The target is the competence protein ComEA: MQNLYLSSLIFAFLTSFSIATTAAPSIKPEPPTPISTQMTKTEQSSKVNLNAADAETLRRDLFGIGASKAKAIIAYRESNGPFTAVDELLEVKGIGKALLEKNRDRLVIN

The starting antibody Fv, numbered sequentially along each chain: VH: QVQLVQSGAEVKKPGASVKVSCKASGYDLSILLLHWVRQAPGQGLEWMGYIKLDNGGAKYNEKFKGKATMTSDTSASTAYMELSSLRSDDTAVYYCARRSLDFRGMYYWGQGTTVTVSS VL: DIVMTQSPSTLSASVGDRVTITCKASQSIENWLAWYQQKPGKAPKLLISDGSTLVSGVPSRFSGSGSGTEFTLTISSLQPDDFATYFCQQHYSAPKTFGQGTKLEIK

This is the structural model for those sequences.
Amino acid sequence: MQNLYLSSLIFAFLTSFSIATTAAPSIKPEPPTPISTQMTKTEQSSKVNLNAADAETLRRDLFGIGASKAKAIIAYRESNGPFTAVDELLEVKGIGKALLEKNRDRLVIN
Amino acid sequence: QVQLVQSGAEVKKPGASVKVSCKASGYDLSILLLHWVRQAPGQGLEWMGYIKLDNGGAKYNEKFKGKATMTSDTSASTAYMELSSLRSDDTAVYYCARRSLDFRGMYYWGQGTTVTVSS
Amino acid sequence: DIVMTQSPSTLSASVGDRVTITCKASQSIENWLAWYQQKPGKAPKLLISDGSTLVSGVPSRFSGSGSGTEFTLTISSLQPDDFATYFCQQHYSAPKTFGQGTKLEIK
């Protein structure tokens, strides 16, 4: 069962938790949240891991990285192995120093 | 100061092999690709391939697959290129080269290693 | 493979002349072209990166222009030190091919 199927099927609620209740009535209780795991992952990885991110994450979360550049990043690491530092992005087609510097604080290597 | 220092000239007979080294010193750019380029006497430059020193991953110009083998010793900041089954038309100067952080072209060049193949 | 074709193969000129060397790619390489100068017995020296970016320490009489498939190296006022062979190289995709070279000779 994918988290995507749960989120698309359920507009569910939250009742066992602290609150309440006071706002617009929630329509039904929500199951315990895989959303918090994804939210925690997003919060913990407000930086993008160059070696783990898929093309959609790269496009979504990096400045100036569209489909073509995201595919180039993936192709580079598949051909040359994991990045060993963010500066290695300079070897990727379409990524120059200006674009690297705009994204440096959004990136991590693990 | 970044330097690429190559091994000395080699004279070989047809059928032998040779291993050229390229040691990077100064500021360490080992995360960037190291390229090999050859130049036969009186001829232009030919790109042979590159290697990433950190993991030994290499990409070859198809023309040199089976002829050239690129390896690395990350702890020594050294790349190697071995040429096998030497023929007279392998006679050339062999360069290693690398970009800088600022310039995408080949900014740093080794001094070149002359390999002469003669009977 | 992207074929890089330089013209002319040999160029004779005098000190003070303006010279141009052209490089044509068999397909678009955007602006991903480098120019090198090479003197006999020496490694190539990078002059121009990314089609038009002058490398630090290279005299301002050198300039690069063009994009896509056609590129030009210009020396605005030729000096004695400029007699050499010039190569272009595309760094858009592997194999990162060179032009065949242009020998610039004193007239």

All structures and binding outcomes here are computed predictions, and none has been measured in an experiment.

## VH Ile31 to Ser

VH Ile31, in CDR-H1, rests against the target's Ala85 and Asp87. What happens when a small, polar serine takes its place?

Predicted affinity is higher, and this mutant becomes the template for further substitutions. Ser31 only grazes target Thr84, Ala85, Asp87 and Glu88, while VH Lys52 takes over from VH Asn55 in hydrogen bonding to the backbone of target Asn80. A branched, hydrophobic isoleucine may fit awkwardly beside this acidic patch.

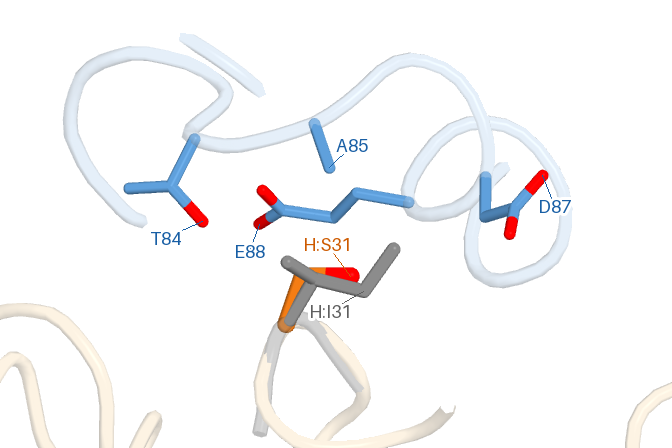
VH Ile31 (gray) to Ser (orange) is overlaid beside target Thr84, Ala85, Asp87 and Glu88 (blue). Each close-up shows one of several predicted models, with close polar atoms joined by dashes; the text goes by what most predictions agree on, which may be fewer bonds.

## VL Trp32 to Asp

In CDR-L1, VL Trp32 lies against target Lys93. How does a negatively charged aspartate compare with the aromatic ring?

The substitution is predicted to be tolerated, with no clear gain, so the template keeps tryptophan. Asp32 forms a salt bridge with Lys93, which may just offset the lost packing.

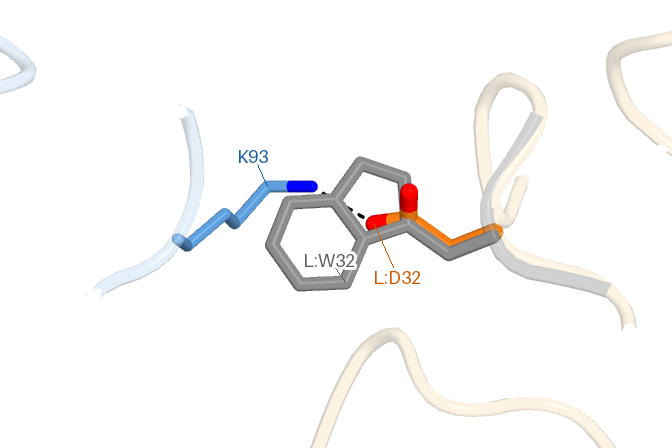
VL Trp32 to Asp is overlaid beside target Lys93.

## VH Gly57 to Phe

VH Gly57, in CDR-H2, has no lasting contact with the target. What does a large phenylalanine do here?

Predicted affinity stays about level, and the template is unchanged. The ring settles against target Asn80 and Gly81. In addition, VH Lys52 hydrogen bonds to the Gly81 backbone and VH Asn55 meets target Thr84. Why these extra contacts bring no benefit is unclear.

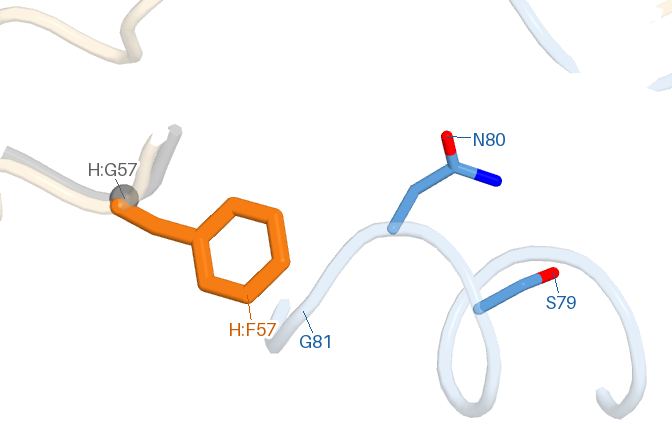
VH Gly57 to Phe is overlaid near target Ser79, Asn80 and Gly81.

## VH Asp54 to Leu

VH Asp54, also in CDR-H2, sits against target Thr84 and hydrogen bonds to it. How does leucine fare, given that its side chain cannot make that bond?

Leucine is predicted to be advantageous and joins Ser31 in the template. It stays in contact with Thr84. VH Lys52 now also touches Thr84 and bonds to the backbone of target Gly81, while VH Leu32 reaches target Leu90. Leucine may suit the threonine's methyl group, and removing a negative charge may help near the target's acidic residues.

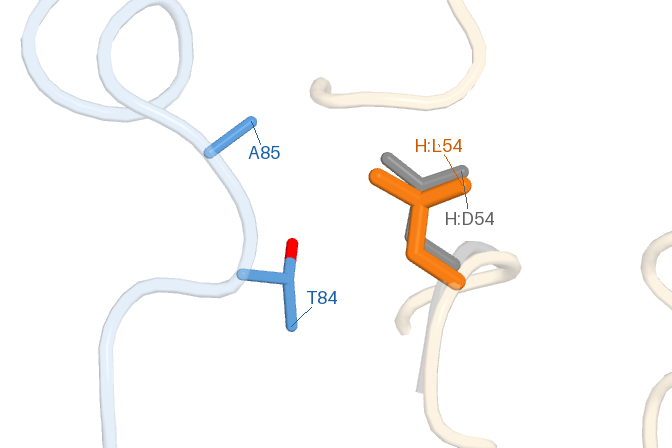
VH Asp54 to Leu is overlaid beside target Thr84 and Ala85.

## VH Arg99 to Phe

From CDR-H3, VH Arg99 leans on target Leu90 and donates a hydrogen bond to its backbone. What follows from offering that leucine a hydrophobic phenylalanine instead?

Predicted affinity is far lower, so arginine stays. Phe99 makes only glancing contact with target Glu91. VH Leu32 also parts from Leu90, and VH Leu33 loses its backbone hydrogen bond to Glu91. Arginine's reach and hydrogen bond probably help seat the neighbouring CDR-H1 as well, a job the rigid ring cannot take over.

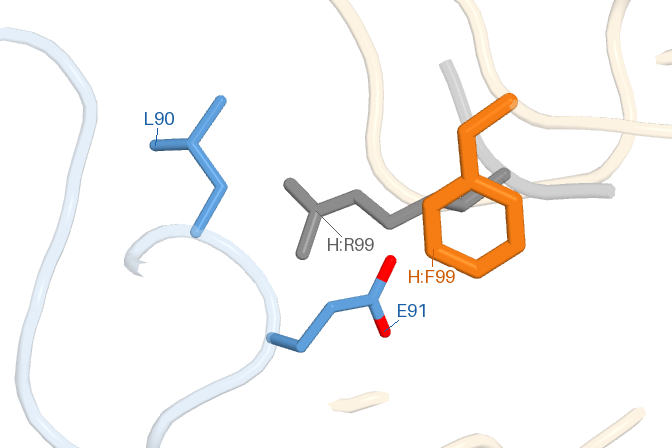
VH Arg99 to Phe is shown with target Leu90 and Glu91.

## VH Asp28 to Asn

VH Asp28, in CDR-H1, makes no consistent contact with the target. Does it matter if asparagine removes its charge while keeping a similar shape?

The change is predicted to be tolerated but is not carried forward. Asn28 finds no steady partner either, although the binder shifts and VH Arg104 gains a hydrogen bond to the backbone of target Leu90. The charge at this position seems to count for little.

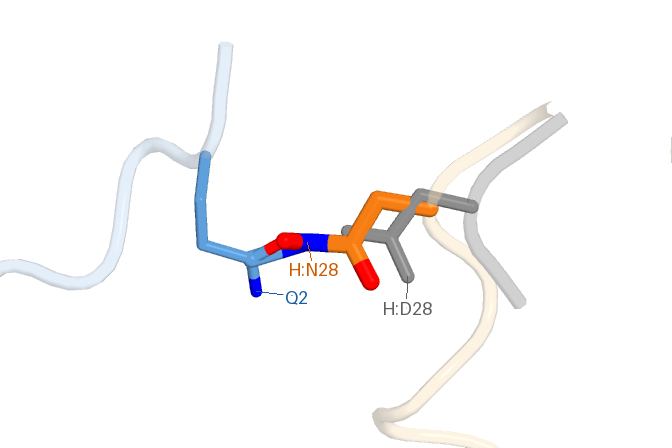
VH Asp28 to Asn is shown with target Gln2.

## VH Lys59 to Met

VH Lys59, in CDR-H2, hydrogen bonds to the backbone of target Ser79. What is the effect of methionine, which is also long but is uncharged?

There is little change in predicted affinity, and the template retains lysine. Met59 only brushes target Ser79 and Asn80, and VH Arg104 loses a hydrogen bond to the backbone of target Val92. Neither lost bond appears essential, perhaps because water can replace them.

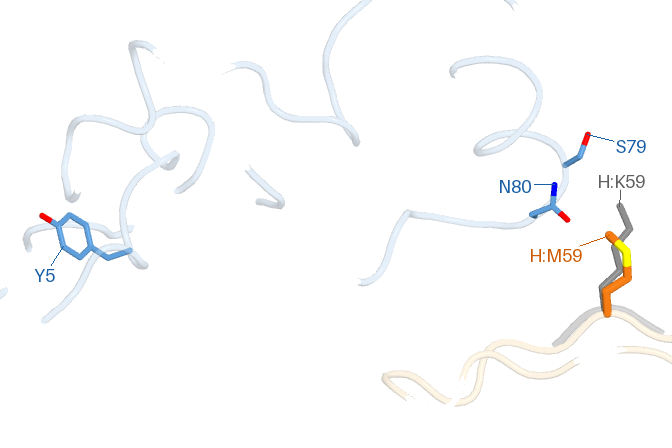
VH Lys59 to Met is shown with target Tyr5, Ser79 and Asn80.

## VH Ser31 to Met

The template's VH Ser31 lightly touches target Thr84, Ala85, Asp87 and Glu88. How does a longer, flexible methionine behave in that space?

This substitution is predicted to be damaging, and serine remains. Met31 scarcely reaches Asp87, and the binder changes position. VH Leu32 loses its contacts with target Leu90 and Glu91, and VH Leu33 loses its backbone hydrogen bond to Glu91. VH Arg99 gains a salt bridge to Glu91 and VH Arg104 a bond to the Leu90 backbone, but these apparently do not make up for unseating CDR-H1.

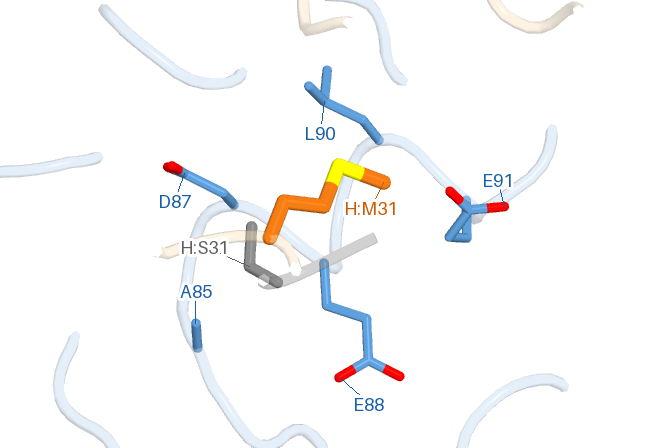
VH Ser31 to Met is shown with target Ala85, Asp87, Glu88, Leu90 and Glu91.

## VH Ser31 to Phe

What if the same VH Ser31, with its faint contacts around target Asp87, becomes a bulky phenylalanine?

Phenylalanine is predicted to be tolerated, though it does not displace serine from the template. The ring lies against Asp87 and the CDR-H1 contacts with target Glu91 survive. VH Lys52 loses touch with target Thr84, and VH Arg104 loses its bond to target Val92. Size alone therefore cannot explain position 31. Shape may matter more, with a flat ring fitting where isoleucine and methionine fit less well.

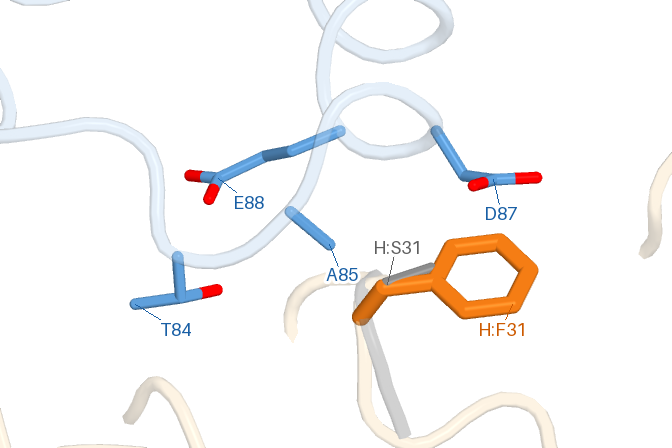
VH Ser31 to Phe is shown with target Thr84, Ala85, Asp87 and Glu88.

## VH Leu33 to Asp

VH Leu33, in CDR-H1, presses against target Glu91 and hydrogen bonds to it through its own backbone. What happens with aspartate here?

The mutant has lower predicted affinity and is set aside. Asp33 sits near the like charge of target Glu88, the binder moves, and both of this position's contacts with Glu91 disappear. VH Leu32 trades target Leu90 and Glu91 for Asp87, and VH Tyr50 no longer rests on target Asn80. Charge repulsion is a likely cause, and new links from VH Arg99 to Asp87 and Glu91 do not seem to compensate.

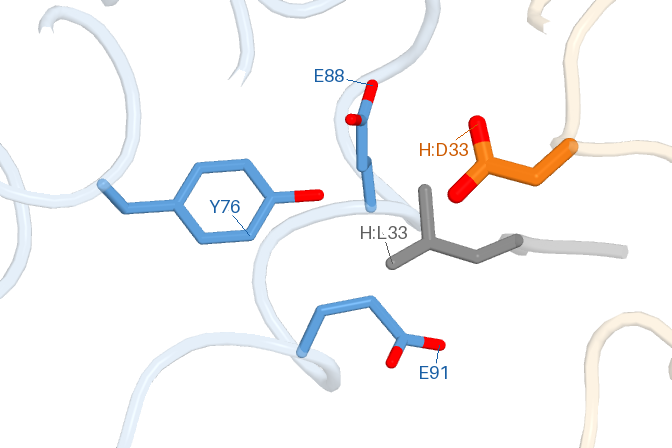
VH Leu33 to Asp is shown with target Tyr76, Glu88 and Glu91.

## VH Leu33 to Asn

Asparagine is polar like aspartate but neutral. How does it serve in place of VH Leu33 against target Glu91?

It too is predicted to be damaging, so the template keeps leucine. Asn33 preserves both contacts with Glu91 and even adds a hydrogen bond to target Tyr76, while VH Arg104 loses its bond to target Val92. These contacts do not readily explain the decline. Taken together, the two mutants suggest that position 33 prefers a hydrophobic side chain, possibly because a polar one must shed water to sit there.

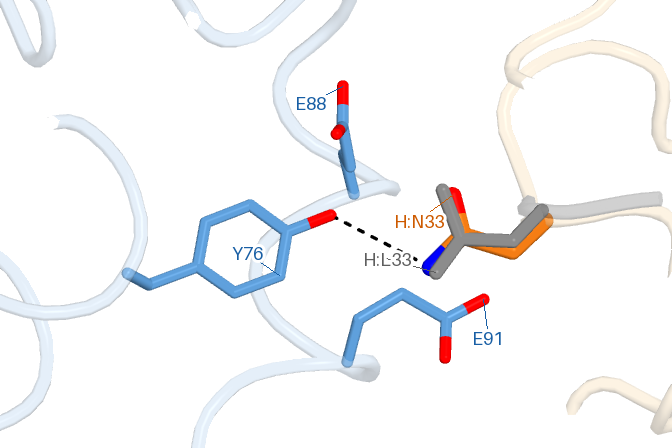
VH Leu33 to Asn is shown with target Tyr76, Glu88 and Glu91.

## VL Trp32 to Asp with VH Leu54

VL Trp32 still lies against target Lys93, but the template has acquired VH Leu54 since aspartate was tried here. How does the substitution fare in this setting?

This time it is predicted to be advantageous, and VL Asp32 enters the template. The aspartate both nestles against Lys93 and forms a salt bridge with it. VH Arg104 gives up hydrogen bonds to the backbones of target Val92 and Ile95 and comes alongside Lys93, despite their like charges. Aspartate may ease that repulsion. The contacts do not show how Leu54 alters the outcome, but a substitution's predicted effect can evidently depend on its background.

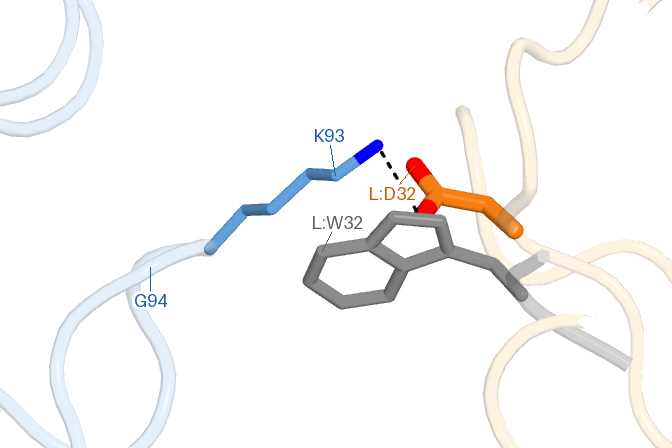
VL Trp32 to Asp is shown with target Lys93 and Gly94.

## VH Asp28 to Asn with VL Asp32

VH Asp28 still has no regular partner on the target. Does asparagine act differently now that the template carries VL Asp32?

Once again predicted affinity is essentially unchanged, and Asp28 is retained. Asn28 stays clear of the target, as expected of a position outside the interface.

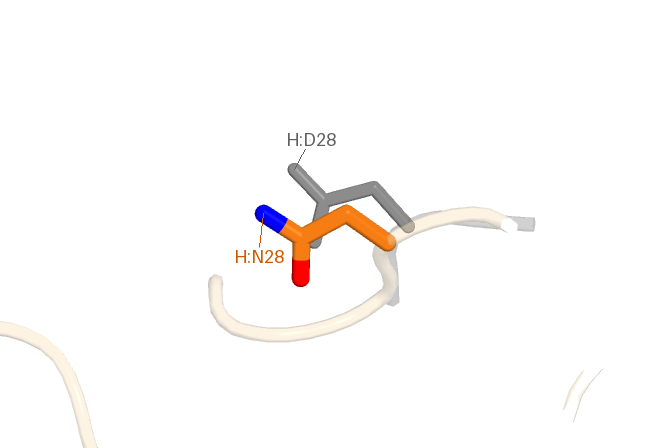
VH Asp28 to Asn is shown with no target residue near enough to draw.

## VL Glu30 to Asp

VL Glu30, in CDR-L1, also forms a salt bridge with target Lys93. What comes of shortening it by one carbon to aspartate?

The shorter residue is predicted to be tolerated, and the template stays as it is. Asp30 loses the salt bridge and only skims Lys93. That bridge may be dispensable because VL Asp32 already pairs with the lysine.

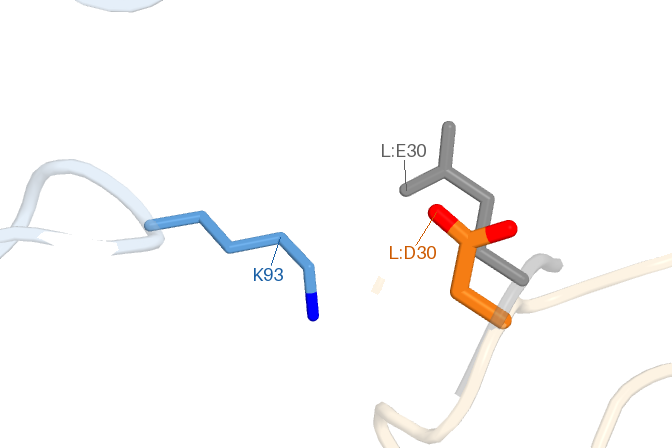
VL Glu30 to Asp is shown with target Lys93.

## VL Lys96 to Arg

VL Lys96, in CDR-L3, has no persistent contact with the target. Does arginine, with its broader charged group, make a difference?

Predicted affinity is much the same, so lysine stays. Arg96 does not engage the target either, which probably explains the lack of effect.

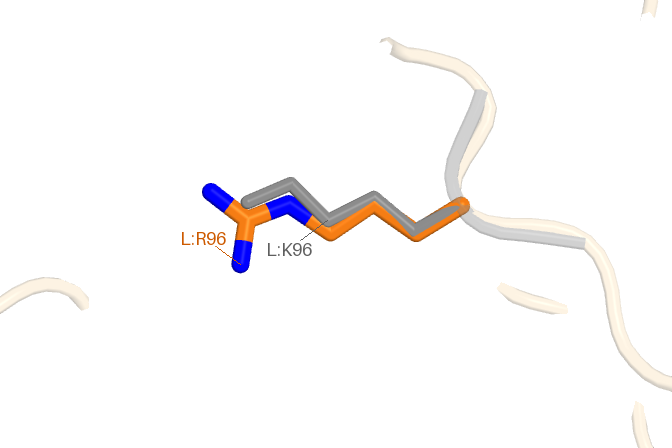
VL Lys96 to Arg is overlaid with no target residue near enough to draw.

## What the predictions favor

The best design combines VH Ile31 to Ser, VH Asp54 to Leu and VL Trp32 to Asp. Its interface is modelled with confidence, and its predicted affinity is far higher than that of the starting Fv.

Its sequence is: VH: QVQLVQSGAEVKKPGASVKVSCKASGYDLSSLLLHWVRQAPGQGLEWMGYIKLLNGGAKYNEKFKGKATMTSDTSASTAYMELSSLRSDDTAVYYCARRSLDFRGMYYWGQGTTVTVSS VL: DIVMTQSPSTLSASVGDRVTITCKASQSIENDLAWYQQKPGKAPKLLISDGSTLVSGVPSRFSGSGSGTEFTLTISSLQPDDFATYFCQQHYSAPKTFGQGTKLEIK

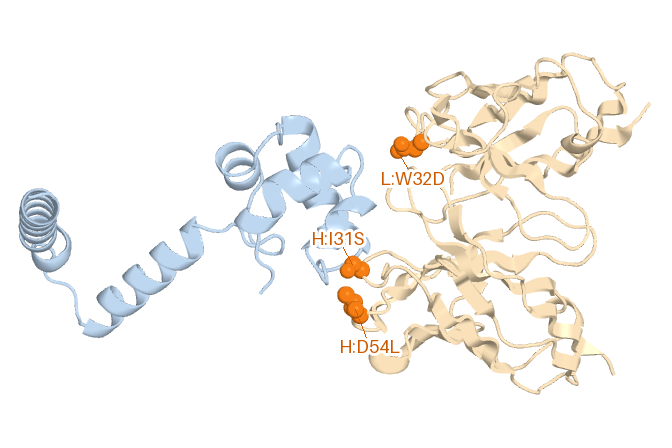
The final complex shows the target in pale blue and the binder in pale orange, with the substituted side chains as orange spheres.

The predictions favor a binder that stays seated on target Leu90 and Glu91. This calls for a long hydrogen bond donor in VH Arg99, the packing of VH Leu32, and a hydrophobic VH Leu33 whose backbone bonds to Glu91. The target's Asn80 to Glu88 stretch is met largely by CDR-H2: VH Tyr50 bonds to Asn80, and VH Lys52 bonds to the target backbone and pairs with Glu88. Against Thr84, leucine is preferred to aspartate at VH 54, and beside Asp87, serine or phenylalanine suits VH 31. Target Lys93 favors an acidic partner at VL 32, at least when VH Leu54 is present.

The predictions argue against phenylalanine at VH 99, aspartate or asparagine at VH 33, and isoleucine or methionine at VH 31. They also give little reward for added contacts alone, least of all when these come at the cost of the CDR-H1 hold on target Glu91.